# Mutating a nanobody against ribosomal protein bL21

The target is large ribosomal subunit protein bL21 from Leptospira interrogans serovar Lai: MYAIISVGNRQYKVTQDQEFLTEKTGKNAGESFDAKVLLFAESNNKVHIGQPELKTARVSLKVLEDVKGDKIHGYVYKRRKNYQKAWGHRQQLQKVKVVSLSAV

The starting binder is a 120-residue nanobody: QVQLVESGGGVVQPGRSLRLSCAASGFTDYFNFLGWYRQAPGKQRELVASIDSFVDEINYADSVKGRFTISRDNSKNTMYLQMNSLKPEDTAVYYCATVTERDYRYYAYWGQGTQVTVSS

The site lies mostly on strands. The binder's CDR2 loop covers target Tyr2, Ile4 and Lys13 and reaches target Asn44 and Asn45. CDR1 and the framework meet the hydrophobic target residues Val47 and Ile49, while CDR3 touches target Ile4, Gln11, Leu39 and Ile49.

Numbering is sequential along each chain, with no antibody scheme, and residues belong to the binder unless marked as the target's. All structures and binding effects here are computed predictions, so experiments might show something different.

## Ser53→Asp + Arg105→Gly

Does this pair reduce binding to the target? Yes, predicted binding falls sharply.

Ser53 has no steady contact, and Arg105 only grazes target Asn9 and Gln11, yet the mutant cannot be placed reliably. Such light contacts do not explain the loss. The shift toward negative charge or a floppier CDR3 may contribute. The starting design stays.

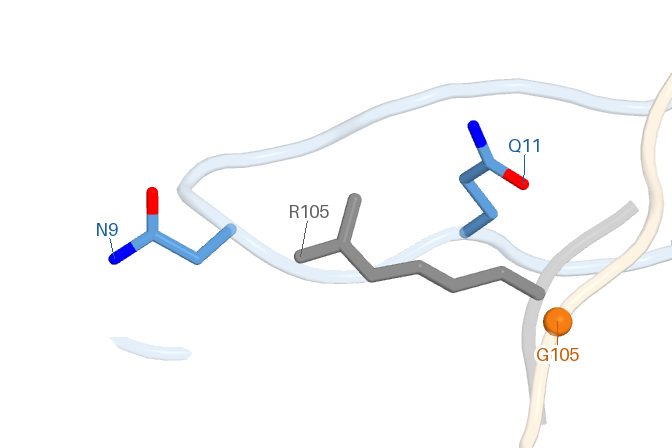
Arg105→Gly overlaid on the earlier pose, with the old side chain gray, the new residue orange, and target Asn9 and Gln11 blue. Dashes in these pictures mark polar contacts in a single prediction; the text goes by what most predictions agree on, which may be fewer bonds.

## Asp52→Asn + Glu57→Asp

Is it true that this mutant and the starting design bind about equally? It is, in the prediction.

Asn52 keeps the hydrogen bond that aspartate makes to target Tyr2, suggesting that the bond needs no charge. The shorter Asp57 loses glutamate's hydrogen bond to target Asn44, while Asn59 gains one to target Asn45, perhaps compensating. Neither mutation is kept.

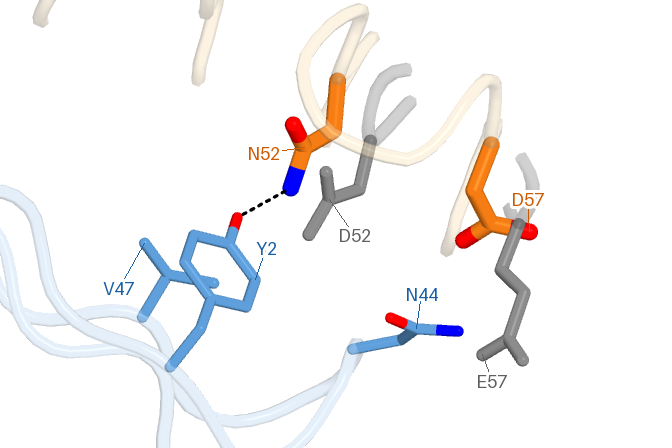
Asp52→Asn + Glu57→Asp beside target Tyr2, Asn44 and Val47.

## Phe33→Glu + Asn59→His

Could these mutations tighten the binder's hold? No, the modelled hold is far looser.

Phe33 rests against target Val47 and Ile49, and Asn59 hydrogen-bonds to the backbone of target Asn44. The mutant has no dependable pose and is dropped. Burying a carboxylate against hydrophobic side chains is probably costly, although the histidine may share the blame.

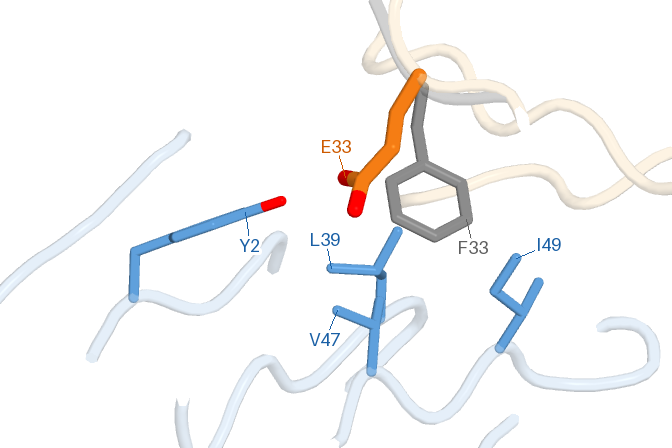
Phe33→Glu on the earlier pose, with target Tyr2, Leu39, Val47 and Ile49.

## Phe54→Trp + Tyr106→Trp

What is the likely effect of two tryptophans here? A large loss in binding is likely.

Both original rings touch target Ile4, and their backbones hydrogen-bond to target Lys13 and Gln11, respectively. Larger rings might crowd this shared surface, but the mutant's placement is too uncertain to tell. The starting design remains.

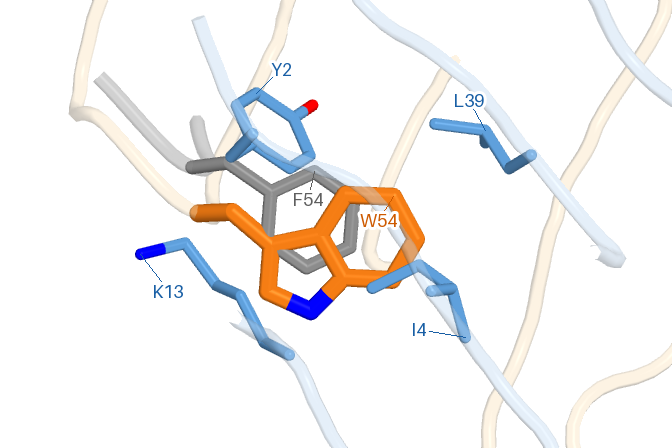
Phe54→Trp with target Tyr2, Ile4, Lys13 and Leu39.

## Arg105→Gln + Tyr106→Leu

Do these CDR3 mutations reduce binding? No, they are predicted to increase it.

Where arginine only brushes the surface, Gln105 hydrogen-bonds to target Gln11 and the backbone of target Asn9. Leu106 keeps the backbone bond to target Gln11 and lies against that residue, whereas tyrosine lies against target Ile4. An amide that both donates and accepts hydrogen bonds, next to a smaller hydrophobe, plausibly suits this polar edge. Both mutations are carried forward.

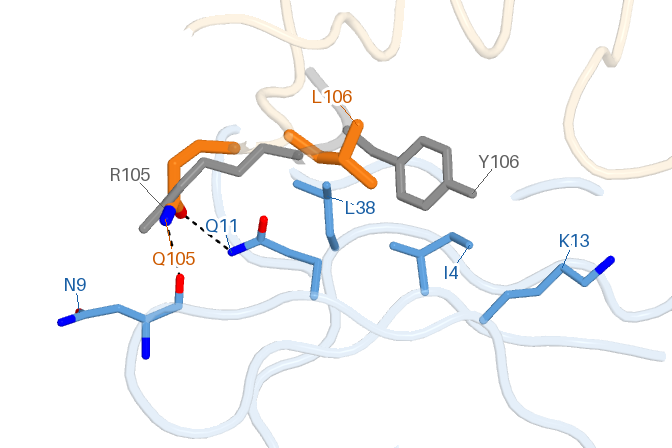
Arg105→Gln + Tyr106→Leu near target Ile4, Asn9 and Gln11.

## Phe54→Val + Tyr104→Asn

This mutant binds about as well as the best design so far: true or false? False; its computed binding is far worse.

Phe54 now spans target Tyr2, Ile4 and Leu39, while Tyr104 hardly reaches target Gln11. Valine may be too short to cover that patch, though its effect is not isolated. No convincing pose emerges, and the pair is discarded.

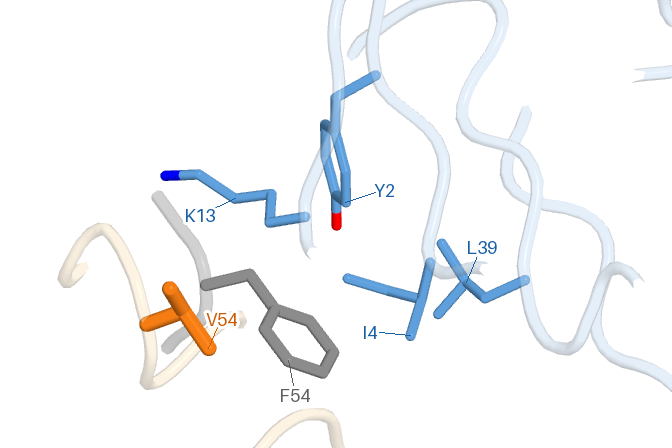
Phe54→Val on the earlier pose, facing target Tyr2, Ile4, Lys13 and Leu39.

## Tyr104→His + Ala108→Pro

Could this pair give a tighter hold? Yes, a tighter hold is predicted.

His104, like tyrosine, only skims target Gln11. The visible change is at 108: alanine touches target Leu38, whereas proline fits against target Ile49, Gly50 and Pro52. Tyr107 also gains contact with target Pro52. Proline's ring may add nonpolar surface while stiffening CDR3, but histidine could contribute too. Both are kept.

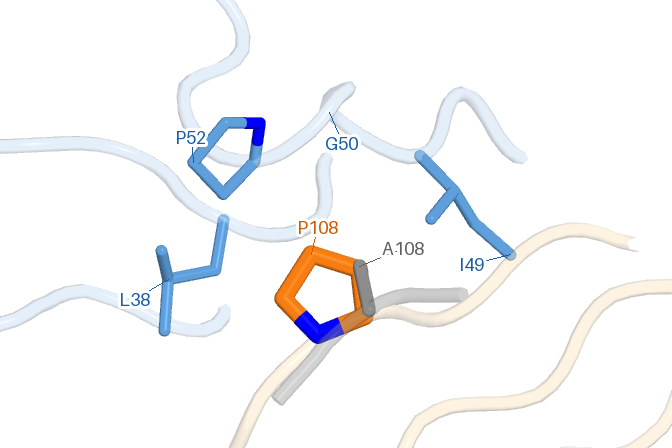
Ala108→Pro among target Leu38, Ile49, Gly50 and Pro52.

## Ser50→Asp + Phe54→Ile

What are these mutations likely to do? They are expected to weaken binding greatly.

Ser50 sits just within reach of target Asn44, and Phe54 covers target Tyr2 and Ile4. Aspartate may bring an unpaired charge into the interface, and branched isoleucine cannot mimic a flat ring. The mutant lacks a reliable pose and is set aside.

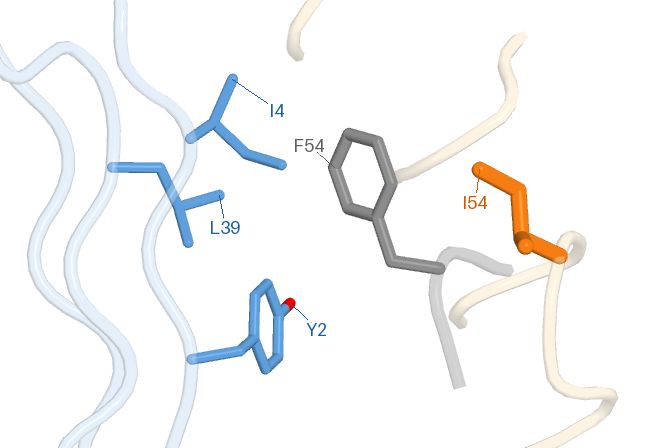
Phe54→Ile on the earlier pose, beside target Tyr2, Ile4 and Leu39.

## Phe33→Val

Does shrinking this CDR1 side chain reduce binding? No, modelled binding increases.

Phenylalanine touches target Leu39, Val47 and Ile49, and valine retains only the first. Elsewhere, Leu47 shifts to target Lys46, Glu57 meets target Asn45, and Phe54 trades its backbone hydrogen bond to target Lys13 for packing. The contacts alone do not explain the gain; perhaps a smaller hydrophobe lets the surfaces settle together. Val33 joins the best design so far.

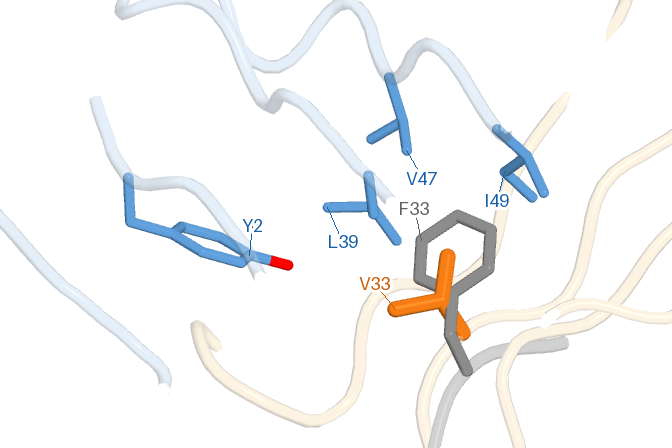
Phe33→Val with target Tyr2, Leu39, Val47 and Ile49.

## Phe54→Leu + Leu106→Asp

Is it true that this pair leaves binding about the same? No, predicted binding is much worse.

Phe54 and Leu106 both lean on target Ile4 at this stage. The mutations remove an aromatic face and put a charge beside that hydrophobic residue, and either could be harmful. No trustworthy pose results, and neither is retained.

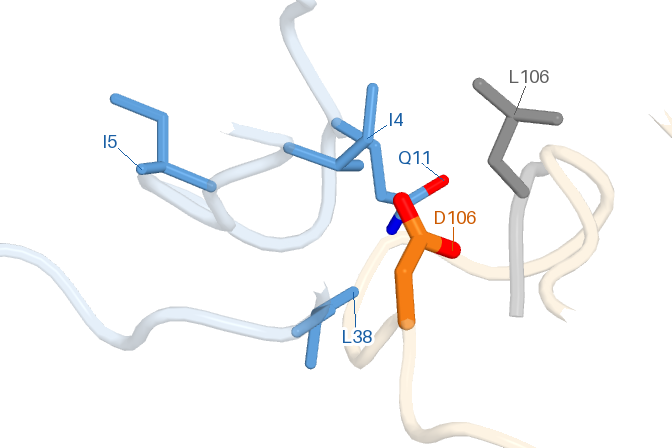
Leu106→Asp on the earlier pose, near target Ile4, Ile5, Gln11 and Leu38.

## Asn59→Gln

Could a longer amide tighten the hold? No, the computed hold is much looser.

Asn59 nestles against target Asn45. Glutamine offers the same chemistry with one more methylene, yet the binder no longer docks convincingly. This suggests that length matters here, beyond polarity alone. Asn59 stays.

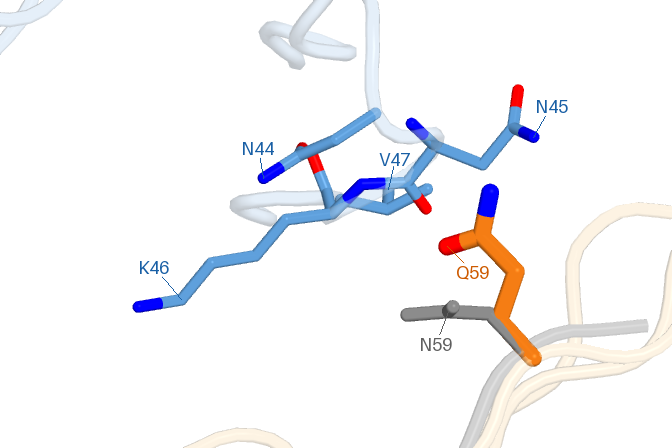
Asn59→Gln on the earlier pose, alongside target Asn44, Asn45, Lys46 and Val47.

## Pro108→Gln

What is the likely effect of glutamine here? A steep loss in binding is likely.

Pro108 now contacts target Leu38, Gly50 and Pro52, whereas the mutant's position is uncertain. A flexible polar chain probably sacrifices both the compact fit and the backbone restraint. This single mutation supports a role for proline itself, which is retained.

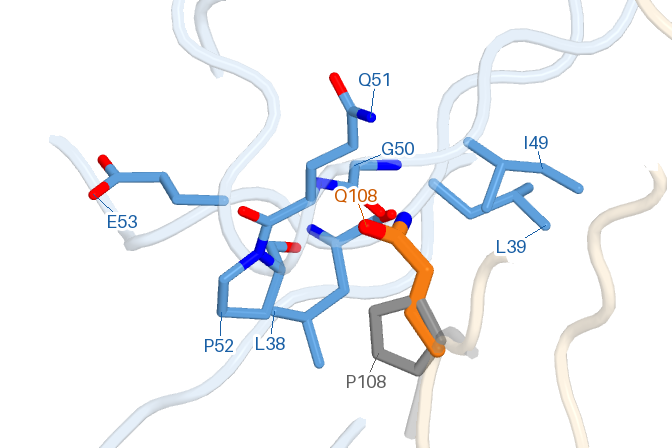
Pro108→Gln on the earlier pose, near target Leu38, Gly50 and Pro52.

## Ser50→Gln

Does lengthening this side chain reduce binding? Yes, the predicted reduction is large.

Serine scarcely touches target Asn45 and Val47. Glutamine hydrogen-bonds to both backbones and presses against target Val47, so the contacts look richer and fail to explain the result. Crowding, or the cost of stripping water from an amide, might outweigh the new bonds. Ser50 stays.

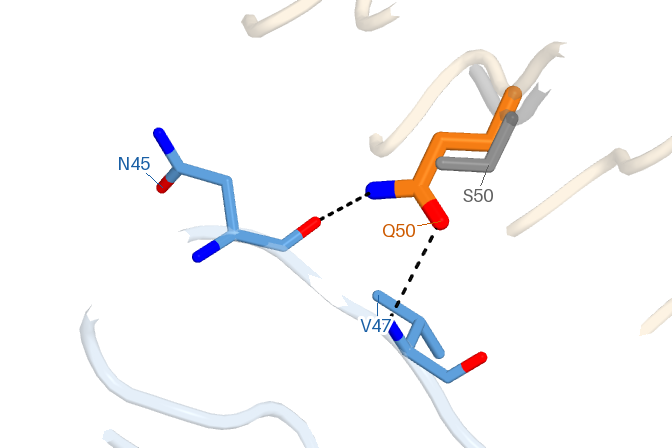
Ser50→Gln beside target Asn45 and Val47.

## Asp52→Ser + Asn59→Phe

This mutant roughly matches the best design so far: true or false? False; it is predicted to bind far worse.

Asp52 touches and hydrogen-bonds to target Tyr2, and Asn59 adjoins target Asn45. Serine may fall short of the tyrosine, while phenylalanine may be too bulky for its polar neighbor. Without a credible pose, both remain guesses. The pair is dropped.

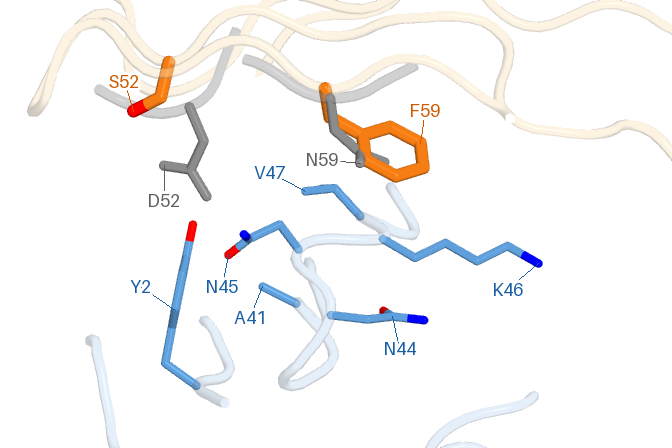
Asp52→Ser + Asn59→Phe on the earlier pose, with target Tyr2, Asn44 and Asn45.

## Asp52→Val + Pro108→Tyr

Could these mutations strengthen the grip? No, the modelled grip is far weaker.

Valine's side chain cannot hydrogen-bond to target Tyr2, and tyrosine may overfill proline's place beside target Gly50 and Pro52. The mutant has no well-defined placement and is not kept.

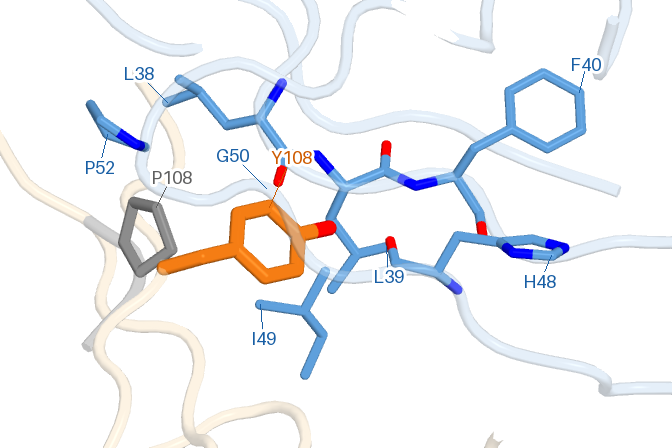
Pro108→Tyr on the earlier pose, facing target Leu38, Gly50 and Pro52.

## Asp52→Ile + Thr98→Val

What should two nonpolar replacements do? They are expected to cost a great deal of binding.

Thr98 only grazes target Ile49, so losing Asp52's hydrogen bond to target Tyr2 is the more obvious suspect. That fits the earlier tolerance of asparagine, but Val98 could also disturb CDR3. The pose is unresolved, and both mutations are discarded.

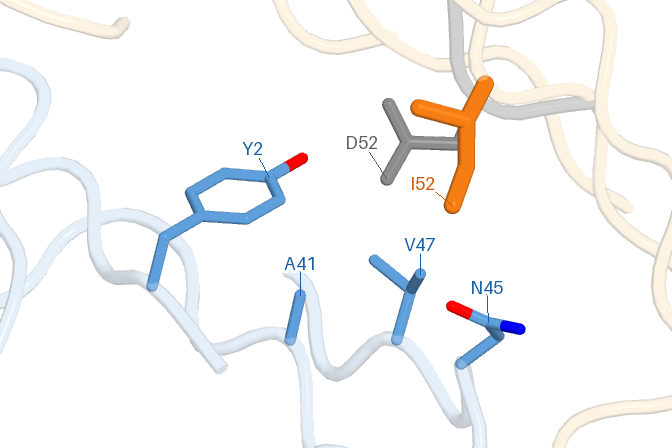
Asp52→Ile on the earlier pose, near target Tyr2, Ala41, Asn45 and Val47.

## Gln105→Tyr + Pro108→Leu

Does this pair reduce binding? Yes, computed binding drops steeply.

By now Gln105 only brushes target Asn9 and Gln11, while Pro108 still sits against target Leu38, Gly50 and Pro52. Leucine is nonpolar but lacks proline's ring, so shape may matter, although Tyr105 could also interfere. The mutant docks unreliably and is left behind.

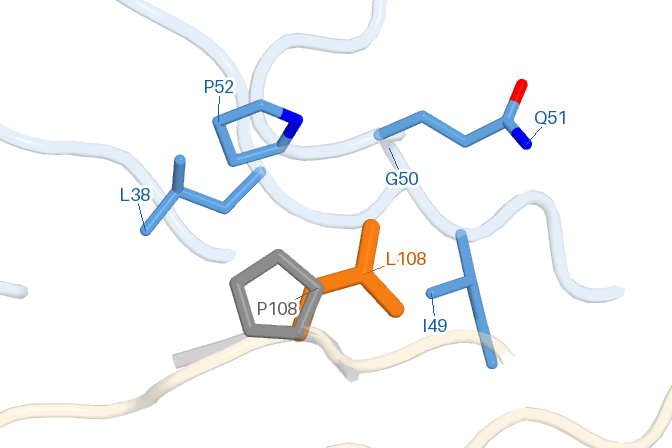
Pro108→Leu on the earlier pose, with target Leu38, Ile49, Gly50 and Pro52.

## Ser50→Asn + Leu106→Phe

Is it true that these mutations leave binding about equal? No, predicted binding is far worse.

Phe106 preserves leucine's contacts with target Ile4 and Gln11, including the backbone hydrogen bond. Asn50 adds packing and a hydrogen bond to the backbone of target Val47, while Ala97 loses target Ile49. These changes hardly explain the loss, but the parallel with Ser50→Gln suggests that position 50 needs to stay small. Neither mutation is kept.

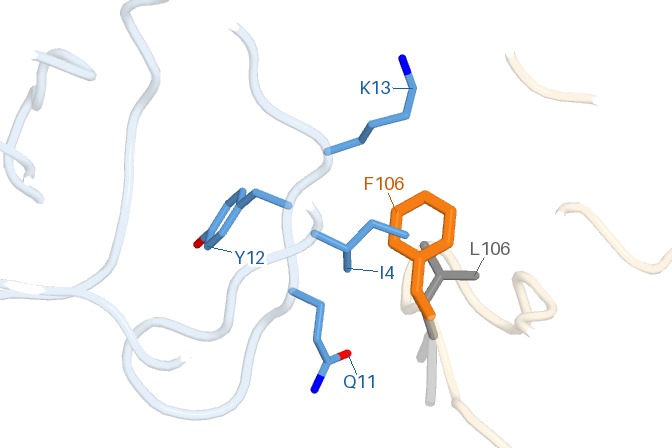
Leu106→Phe beside target Ile4, Gln11, Tyr12 and Lys13.

## Tyr107→Val + Pro108→Phe

What is the likely effect of changing these neighbors? A large loss in binding is likely.

Tyr107 and Pro108 both meet target Pro52, and aromatic rings often stack well on proline. Replacing both may dismantle that fit, though no dependable pose shows how. The best design so far stands.

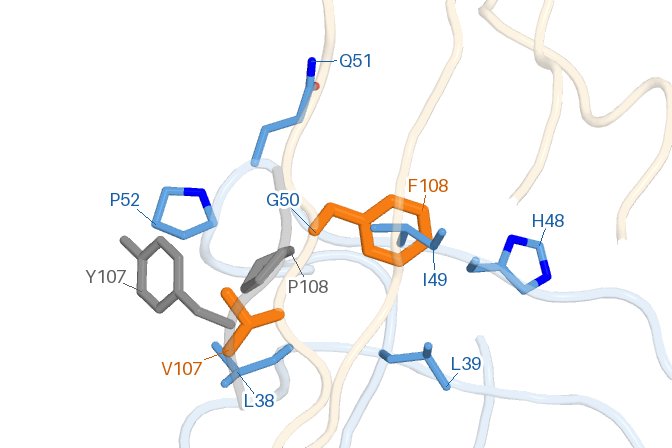
Tyr107→Val + Pro108→Phe on the earlier pose, near target Leu38, Gly50 and Pro52.

## The resulting design

The overall best carries Phe33→Val + Tyr104→His + Arg105→Gln + Tyr106→Leu + Ala108→Pro: QVQLVESGGGVVQPGRSLRLSCAASGFTDYFNVLGWYRQAPGKQRELVASIDSFVDEINYADSVKGRFTISRDNSKNTMYLQMNSLKPEDTAVYYCATVTERDHQLYPYWGQGTQVTVSS

It is predicted to bind far better than the starting design, with moderate confidence in the modelled interface.

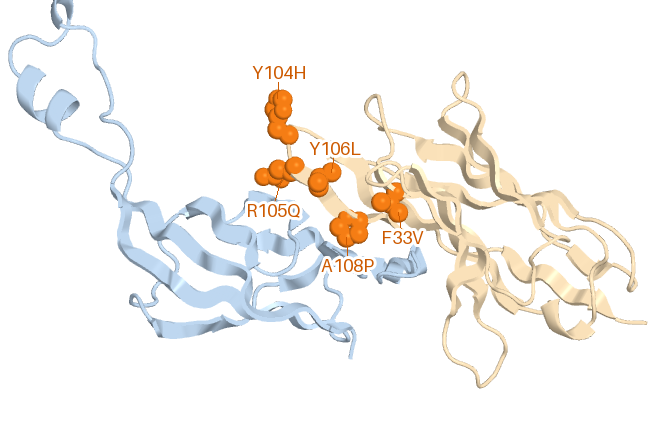
The final complex, with the target pale blue, the binder pale orange and the mutated side chains as orange spheres.

## What this target wants from a binder

The predictions favor compact nonpolar side chains at key positions: valine at 33 against target Leu39, and proline at 108 against target Leu38, Gly50 and Pro52. Gln105 and Leu106 are favored as a pair, with leucine covering target Ile4 and its backbone bonding to target Gln11. Framework residues Tyr37 and Trp110, never varied, cover target Ile49 and hydrogen-bond to the nearby target backbone.

In CDR2, the predictions favor phenylalanine at 54 over target Tyr2 and Ile4, although every replacement comes with a second mutation. They also favor aspartate or asparagine at 52 to bond with target Tyr2, a small serine at 50, and asparagine at 59 beside target Asn45.

They argue against enlarging positions 50 or 59, replacing Pro108 and, less certainly, putting carboxylates against the hydrophobic surface. Extra contacts alone are a poor guide, since predicted binding here can fall when a side chain adds hydrogen bonds and rise when one shrinks.